Interviewer: The landmark of this site is a phenylalanine on a strand, a large aromatic side chain among smaller greasy neighbours. The target is the cell shape determination protein CcmA from Bacteria division WOR-3, and the binder is a nanobody. Here are the two sequences, each numbered straight along its chain.

Target: MNKDDKIDSVIGKSTTIHGDVKVNGSIKVDGKVEGNVTSKESALIGKESTVKGNISCRSAVVGGKVQGNINAQDVIEFQSGAEMYGDVVCKGLIVEKGVFFEGNCRMSQETKESNK

Starting nanobody: QVQLVESGGGLVQPGGSLRLSCAASGFTLSDAFSSWVRQAPGEGFEWVSSISRDGLTADGDSAKGRFTTSRDDAKNTLYLQMSNLQPEDTGVYYCATVIYGSGGLSGLSWGQGTQVTVSS

Structure prediction before any mutation:
Amino acid sequence: MNKDDKIDSVIGKSTTIHGDVKVNGSIKVDGKVEGNVTSKESALIGKESTVKGNISCRSAVVGGKVQGNINAQDVIEFQSGAEMYGDVVCKGLIVEKGVFFEGNCRMSQETKESNK
Amino acid sequence: QVQLVESGGGLVQPGGSLRLSCAASGFTLSDAFSSWVRQAPGEGFEWVSSISRDGLTADGDSAKGRFTTSRDDAKNTLYLQMSNLQPEDTGVYYCATVIYGSGGLSGLSWGQGTQVTVSS
């Protein structure tokens, strides 16, 4: 089932955004974002792209450079050549060889939402 | 020097079991976030399961109910107990770790993998 994994938004290679981006579906960033990126689904950070800010998503595929924190509900994949400067939260982490990572990785805790 | 060595793979029949091991040296596994990842020929990587520094585990969809991830801190070894294996579980299994470094440099380590083949 396709649960809104379709790419709803694309930030092209020649685009720089100063500010926050919020997408209900998935987003592909091929340009530069200076601000926070929020997606309800997947955030795909292209190999020549840069995000300076925090990313919140269900899952992420990172090929480019991220300076900030990534909070994913599920899986983060770092592809060869990616650079990560910051902390990540996820359930699963796939890291290819040739990835630079400087920061901590923590597991998303299962919700313990109290009935209280 | 950081090293990860996977072992325990092999050829099994459908429905069989295997226990994979990932022996770590050069760092302490309880300081790392560790994942089991697999790759079938000609395909991308698939996340199988993870274990956090604190010992919390999470399983990917393909692993739920069949695979158990654990860590033996005394042996500095990560395990993946696989049961009810099916042909689609065939692939090279890797352990991958993210190691926090107090000097601001995190280590990423990836073993050479161990082959699991499920075939009749």

Designer: That phenylalanine is the target's F101. Around it lie the target's L93, V95 and C105, with M107 further along and K91 in a loop. In the starting model, the binder's F33 (CDR1) packs on L93, C105 and M107, among others. V98 (CDR3) packs on L93, F101 and C105, while Y100 covers the loop residues G103 and N104. S50 (CDR2) hydrogen-bonds to the backbone of K91. Nothing here has been tested at the bench: the structures and every binding outcome are a model's predictions.

Interviewer: The first step combines S50->F in CDR2 with G104->L and L108->W in CDR3. How do they alter the interaction?

Designer: The predicted interaction is greatly diminished, so the starting design stays the current lead. S50 had its hydrogen bond to K91's backbone, L108 packed on the target's V95 and V99, and G104 only grazed E102. With all three changed, the model can't settle on a binding arrangement. One likely factor is that phenylalanine is too large and greasy to replace a small polar serine, but the three effects can't be separated.

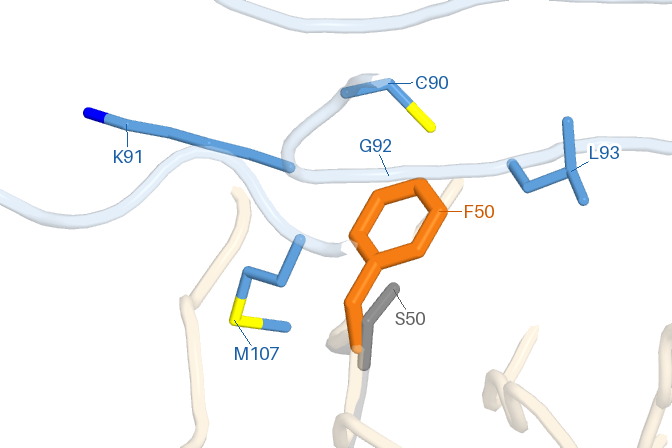
S50->F laid onto the earlier design's pose, near the target's K91, L93 and M107, with the old side chain gray, the new one orange and target residues blue. In every panel, a dashed line is a polar contact in that particular model; the discussion ignores those that don't recur across predictions.

Interviewer: Next come S50->R and S52->P, both in CDR2. Does this variant bind more tightly than the current lead?

Designer: No, far less tightly, by prediction, and the current lead is kept. S50 bonds to K91's backbone and S52 packs on M107; neither replacement gets a dependable placement. Arginine puts a bulky positive charge near the target's own positive K91, which plausibly hurts. What proline adds to the damage is unknown.

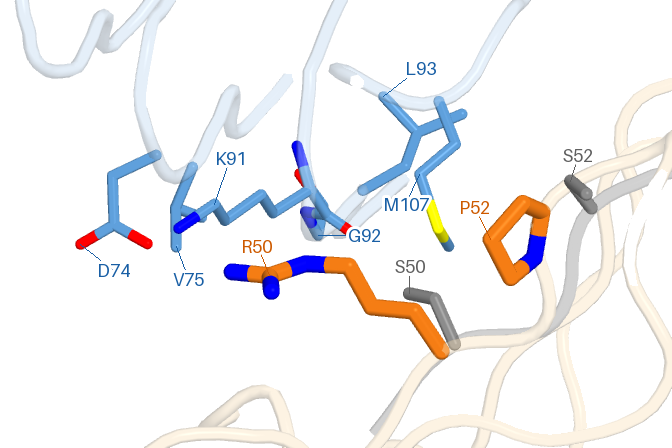
S50->R and S52->P laid onto the earlier design's pose, near the target's K91, L93 and M107.

Interviewer: Now A58->Y in CDR2, with V98->I and G104->R in CDR3. Is binding impaired?

Designer: Yes, severely, according to the model, and the lead doesn't change. A58 is a small residue packed on the target's K91 and M107, and V98 sits against L93, F101 and C105. The modelled complex loses its definition once all three change. V98->I is a mild swap, so the bulk of tyrosine or arginine is the likelier problem, though that's only an inference.

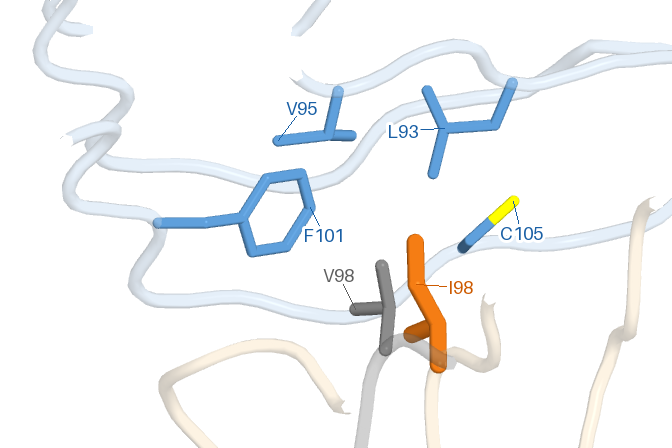
V98->I beside the target's L93, V95, F101 and C105.

Interviewer: Then L56->T and A58->L, both in CDR2. Stronger or weaker?

Designer: Weaker, by a large predicted margin, so this pair is dropped. L56 packs on the target's M107 and Q109, next to A58's contact with K91 and M107. The variant has no reliable interface to read. Threonine is shorter than leucine and may reach M107 less well, while leucine at 58 may crowd a spot that held alanine.

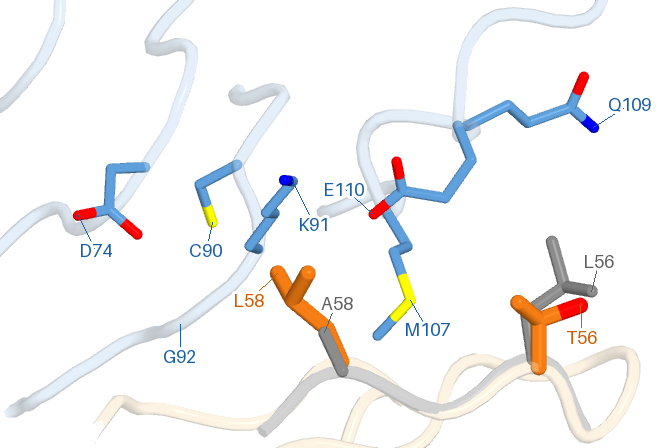
L56->T and A58->L laid onto the earlier design's pose, near the target's K91, M107 and Q109.

Interviewer: The next pair is S52->R in CDR2 and S106->T in CDR3. Would this variant be preferred?

Designer: No, the current lead is predicted to bind far better and remains in place. S52 packs on M107 and S106 on F101. Neither new contact can be read with any trust. Arginine is much larger than serine, so it may not fit at 52; S106->T is a gentler change, but its share can't be ruled out.

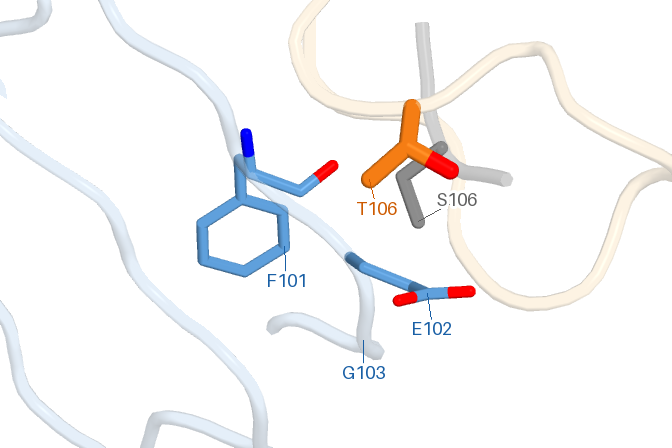
S106->T laid onto the earlier design's pose, near the target's F101, E102 and G103.

Interviewer: Take F33->L in CDR1, with G104->A and L108->M in CDR3. Which binds more tightly, this variant or the current lead?

Designer: The current lead does, by a wide predicted margin. F33 spreads over the target's C90, L93, C105, R106 and M107, and the variant leaves the model unsure where anything sits. Leucine has no aromatic ring and probably covers that patch less fully. The other two mutations are modest in size, yet they may contribute.

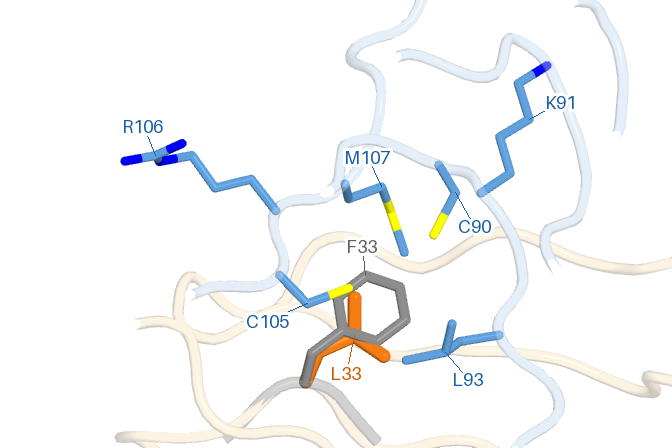
F33->L laid onto the earlier design's pose, near the target's L93, C105 and M107.

Interviewer: Now L56->F in CDR2 and V98->Y in CDR3. What happens to the interaction?

Designer: It's diminished in the prediction, plainly but less drastically than before, and the lead still holds. L56 gives up its place on M107 and Q109, and V98 its place on L93, F101 and C105, without a trustworthy new arrangement. Two larger rings may need room that this version of the interface doesn't offer. The contacts don't show which one matters.

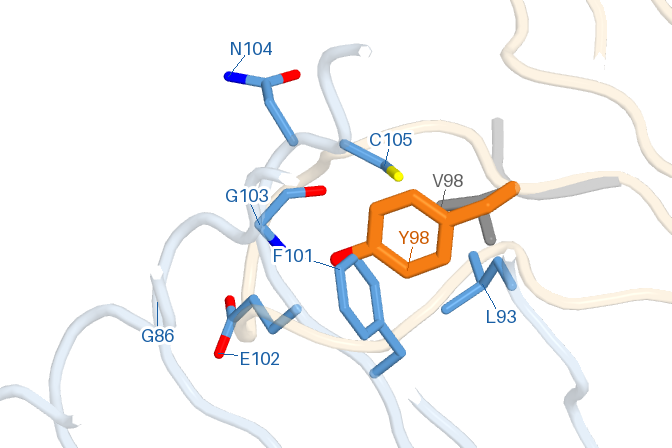
V98->Y laid onto the earlier design's pose, near the target's L93, F101, G103 and C105.

Interviewer: The next step has F33->R, S50->Q and L108->S. Does it bind more tightly?

Designer: No, it's predicted to bind far less tightly, so nothing carries forward. F33's greasy patch, S50's bond to K91's backbone and L108's packing on V95 and V99 are all disturbed together, and no dependable pose emerges. Arginine at 33 swaps a ring for a positive charge near the target's R106, a likely clash of like charges.

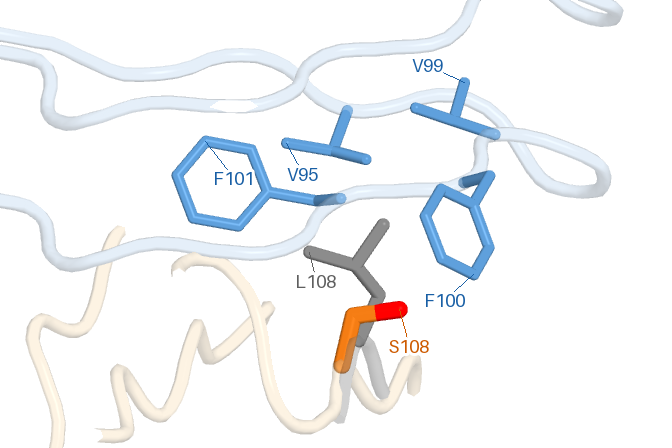
L108->S laid onto the earlier design's pose, near the target's V95, V99 and F101.

Interviewer: V98->Y appears again, this time with L108->N, both in CDR3. Is binding impaired?

Designer: Not at all; it's greatly enhanced in the prediction, and this variant becomes the current lead. Y98 keeps V98's packing on L93 and F101, loses C105, and adds hydrogen bonds to the backbone of F101 and G103. N108 still packs on V95 but trades V99 for a hydrogen bond to V95's backbone. Side chains that combine packing with polar contacts seem to suit these strands. The pair moved together, so neither earns the credit alone.

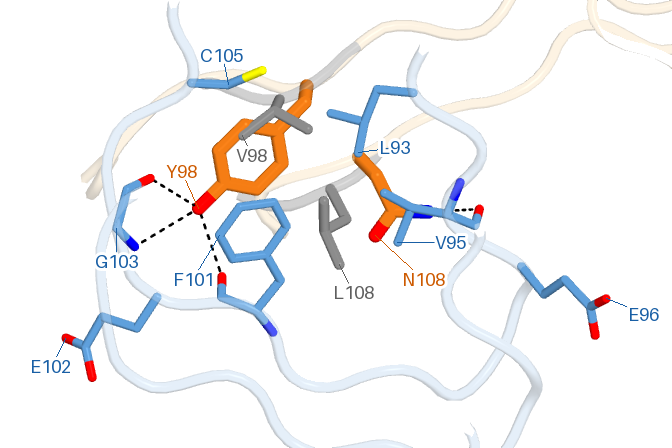
V98->Y and L108->N beside the target's L93, V95, F101 and G103.

Interviewer: From that lead, A58->S in CDR2 and Y100->R in CDR3. Stronger or weaker?

Designer: Weaker, with a large predicted drop, so Y98 and N108 stay with A58 and Y100. A58 packs on K91 and M107, Y100 on G103 and N104, and neither replacement is placed convincingly. Arginine gives up tyrosine's aromatic ring, which may be the larger loss. The small A58->S change could still matter.

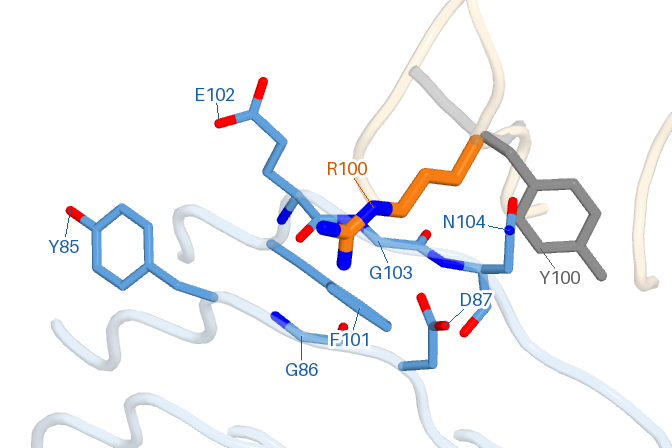
Y100->R laid onto the earlier design's pose, near the target's E102, G103 and N104.

Interviewer: Next, S50->A in CDR2 and Y98->F in CDR3. Both remove a hydroxyl group. Is the variant preferred?

Designer: No, the current lead is predicted to bind far better. F98 still packs on L93 and F101 but loses the bonds to the backbone of F101 and G103. A50 loses the bond to K91's backbone and makes only slight contact with K91, G92 and M107. L56 also comes off M107. Giving up polar contacts at both ends of the interface is a plausible cause, with the two shares unresolved.

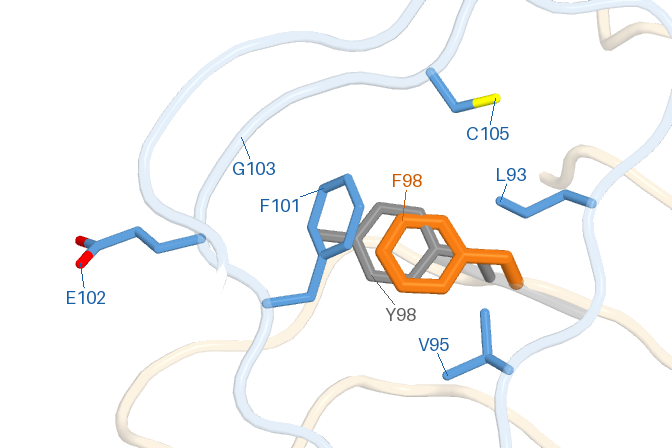
Y98->F beside the target's L93, F101 and G103.

Interviewer: Then F33->W in CDR1, with Y98->T and N108->S in CDR3. Which binds more tightly?

Designer: The current lead, by a large predicted margin. W33 actually touches more of the target than F33 did, adding C90, K91, G92 and R106. S108 keeps N108's packing and its bond to V95's backbone. But T98 reaches only V95, losing L93, F101 and Y98's hydrogen bonds. The binder also shifts, and L56 and Y100 lose their packing on M107 and N104. Threonine's small size probably hurts, though tryptophan may have driven the shift.

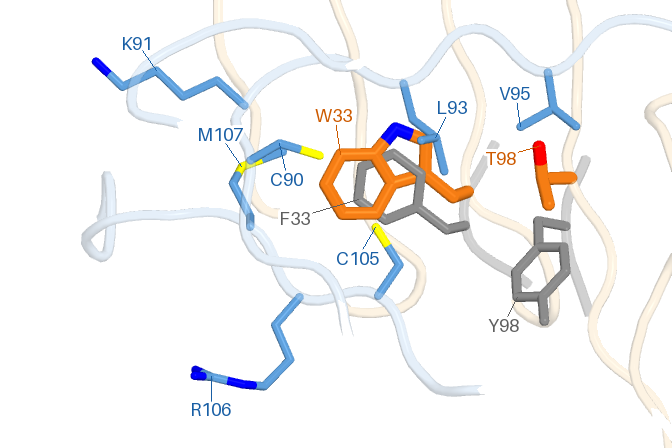
F33->W and Y98->T beside the target's L93, V95, C105 and M107.

Interviewer: What do F33->G in CDR1 and Y98->I in CDR3 do to the interaction?

Designer: They diminish it greatly in the model, and the lead is unchanged. F33 packs on L93, C105 and M107, and Y98 on L93 and F101 with its backbone bonds. Afterwards the model has no firm view of the interface. Glycine has no side chain to fill F33's place, and isoleucine can't make Y98's hydrogen bonds; either could be the main cause.

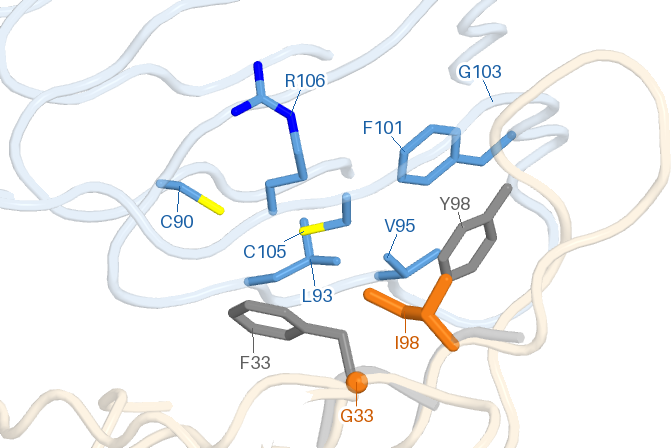
F33->G and Y98->I laid onto the earlier design's pose, near the target's L93, F101 and C105.

Interviewer: Now S50->H in CDR2 and N108->I in CDR3. Does the variant bind more tightly?

Designer: No, much less tightly, by prediction, so it isn't adopted. H50 packs on M107 instead of bonding to K91's backbone, and I108 packs on V95 without N108's hydrogen bond. The pose shifts: F33 leaves C105, S35 loses its bond to L93's backbone and S52 leaves M107. The binder's F45 gains I94 and the backbone of its D59 bonds to K91, but its D61 nears the target's D74, a like charge. The lost polar contacts probably outweigh the gains.

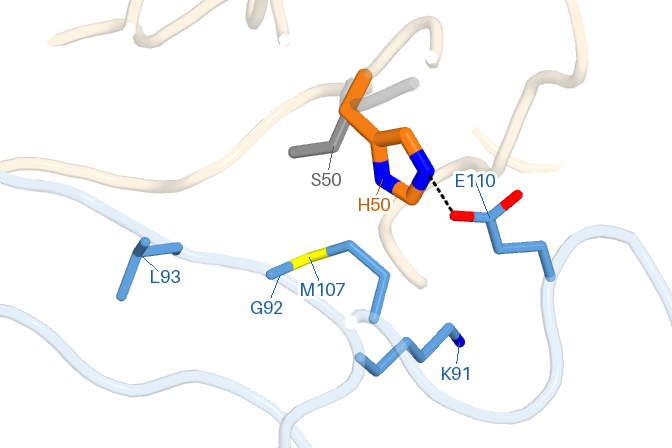
S50->H near the target's K91, L93 and M107.

Interviewer: L56->F returns in CDR2, now with N108->K in CDR3. Is binding impaired?

Designer: Yes, plainly, though not drastically, in the prediction; the lead stays. F56 packs on Q109 rather than M107. K108 still packs on V95, but its hydrogen bond goes to V99's backbone instead of V95's. Lysine's longer, charged side chain may suit this spot less well than asparagine, but F56 could equally be responsible.

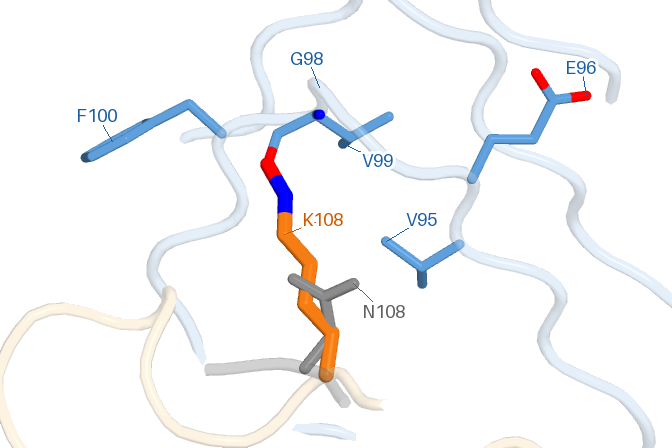
N108->K near the target's V95, E96 and V99.

Interviewer: The next step has Y98->M and Y100->F, both in CDR3. Stronger or weaker?

Designer: Stronger, by a plain predicted margin, and the variant becomes the current lead. M98 packs on L93 and V95 but loses F101 and both backbone hydrogen bonds. The binder's F100 leaves G103, keeps N104 and gains L93, F101 and C105. Nearby, the binder's L105 now packs on F101 and bonds to it backbone to backbone, and F45 packs on I94, while L56 leaves M107. Without its hydroxyl, phenylalanine probably suits this greasy patch better than tyrosine. The contacts favour position 100 as the source of the gain, but don't prove it.

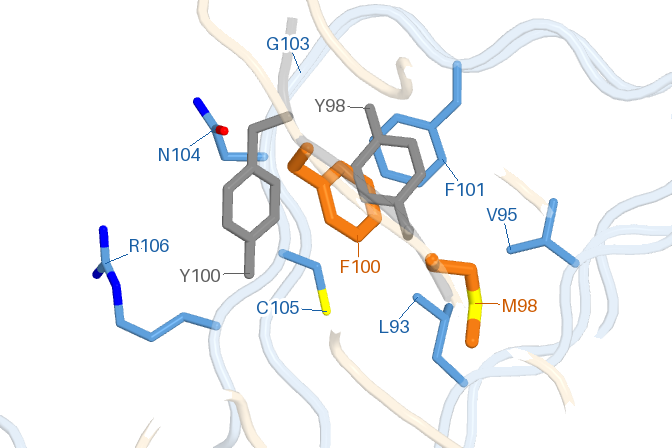
Y98->M and Y100->F beside the target's L93, V95, F101 and C105.

Interviewer: From there, I51->M and L56->R in CDR2, with M98->Y in CDR3. Would this variant be preferred?

Designer: Yes, it's predicted to bind better, again by a plain margin, and it takes over as the current lead. R56 packs on M107 and hydrogen-bonds to the backbone of M107 and S108, where L56 made only slight contact. Y98 packs on L93, I94 and V95 and bonds to V95's backbone. Position 51 hardly contacts M107 before or after. N108 and W110 lose packing on V95. The new polar contacts likely help, but the three mutations aren't separated.

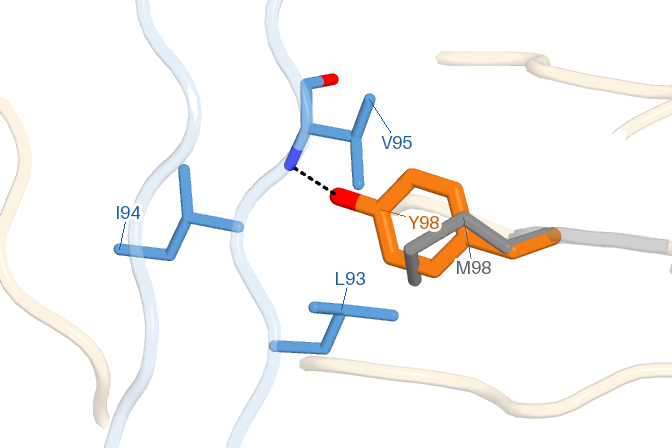
M98->Y beside the target's L93, I94 and V95.

Interviewer: Now R56->L in CDR2 and N108->L in CDR3, restoring the starting residue at both positions. Which binds more tightly?

Designer: The current lead, by a large predicted margin. R56 bonds to the backbone of M107 and S108, and N108 to that of V95 and E96. Leucine can't make those side-chain hydrogen bonds, a likely cost in this context, and the variant's interface can't be trusted. Both leucines featured in earlier leads, so neither is unworkable everywhere.

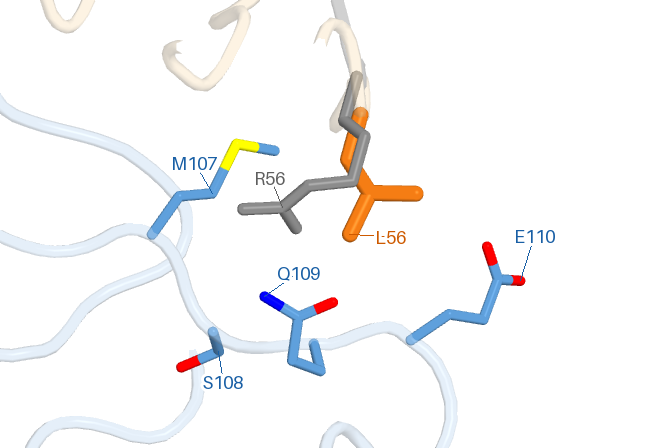
R56->L near the target's M107, S108 and Q109.

Interviewer: And F33->V in CDR1, R56->V in CDR2 and F100->L in CDR3?

Designer: The predicted interaction is greatly diminished, and the current lead is kept. V33 packs only on I94, having lost L93, C105 and M107. V56 and L100 hold no lasting contact with the target. The pose shifts, S50 loses its bond to K91's backbone and A58 leaves M107. Losing two aromatic rings and a long polar side chain together probably loosens the whole interface.

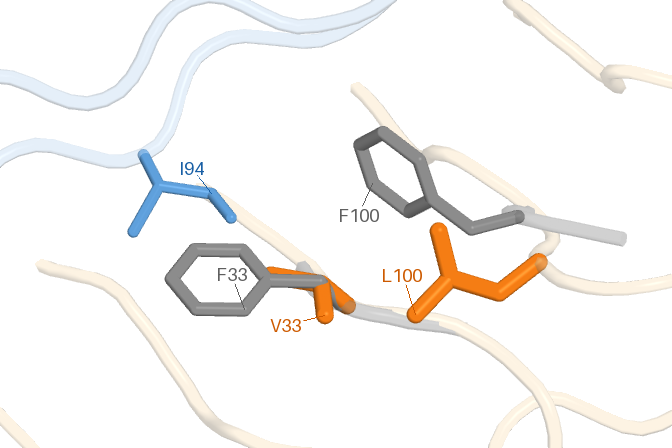
F33->V and F100->L with the old binder laid onto the new pose, near the target's I94.

Interviewer: Which design stands as the overall best?

Designer: The one carrying I51->M, L56->R, V98->Y, Y100->F and L108->N. It's predicted to bind far better than the start, and its modelled interface is confident.

Final nanobody: QVQLVESGGGLVQPGGSLRLSCAASGFTLSDAFSSWVRQAPGEGFEWVSSMSRDGRTADGDSAKGRFTTSRDDAKNTLYLQMSNLQPEDTGVYYCATYIFGSGGLSGNSWGQGTQVTVSS

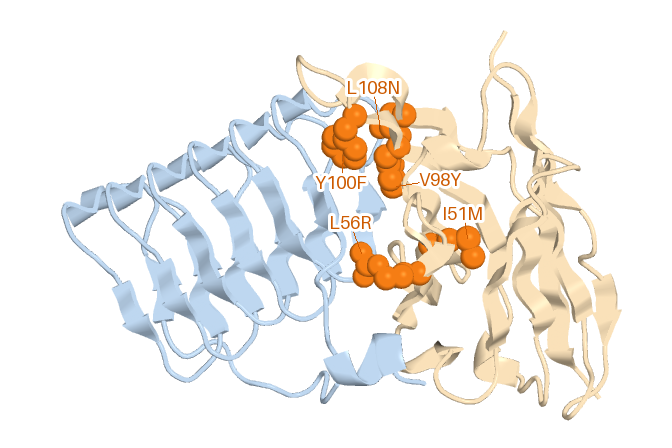
The whole final complex, with the target pale blue, the binder pale orange and the side chains that differ from the start as orange spheres.

Interviewer: So what does this target want from a binder?

Designer: The predictions favour aromatic rings over the greasy strands. At 33, phenylalanine packs on L93, C105 and M107; leucine, valine, glycine, arginine and even tryptophan all came in losing combinations. At 100, phenylalanine covers L93, F101 and C105, and the variants with arginine or leucine fared far worse.

Around those rings, they favour side chains that can hydrogen-bond to the target's backbone. Serine at 50 reaches K91, and every combination replacing it lost badly. Asparagine at 108 reaches V95 and E96, and arginine at 56 reaches M107 and S108. Tyrosine at 98 both packs and bonds to V95, but it depends on its partners: it appeared in a losing pair too, and methionine served well for a while.

Small residues look safest at 52 and 58, beside M107, though even serine at 58 came in a losing pair. What to avoid is bulk or charge at 50, loss of the ring at 33 or 100, and trading away several backbone contacts at once. Most of these mutations were tried together, so each lesson is a strong hint rather than a proven rule.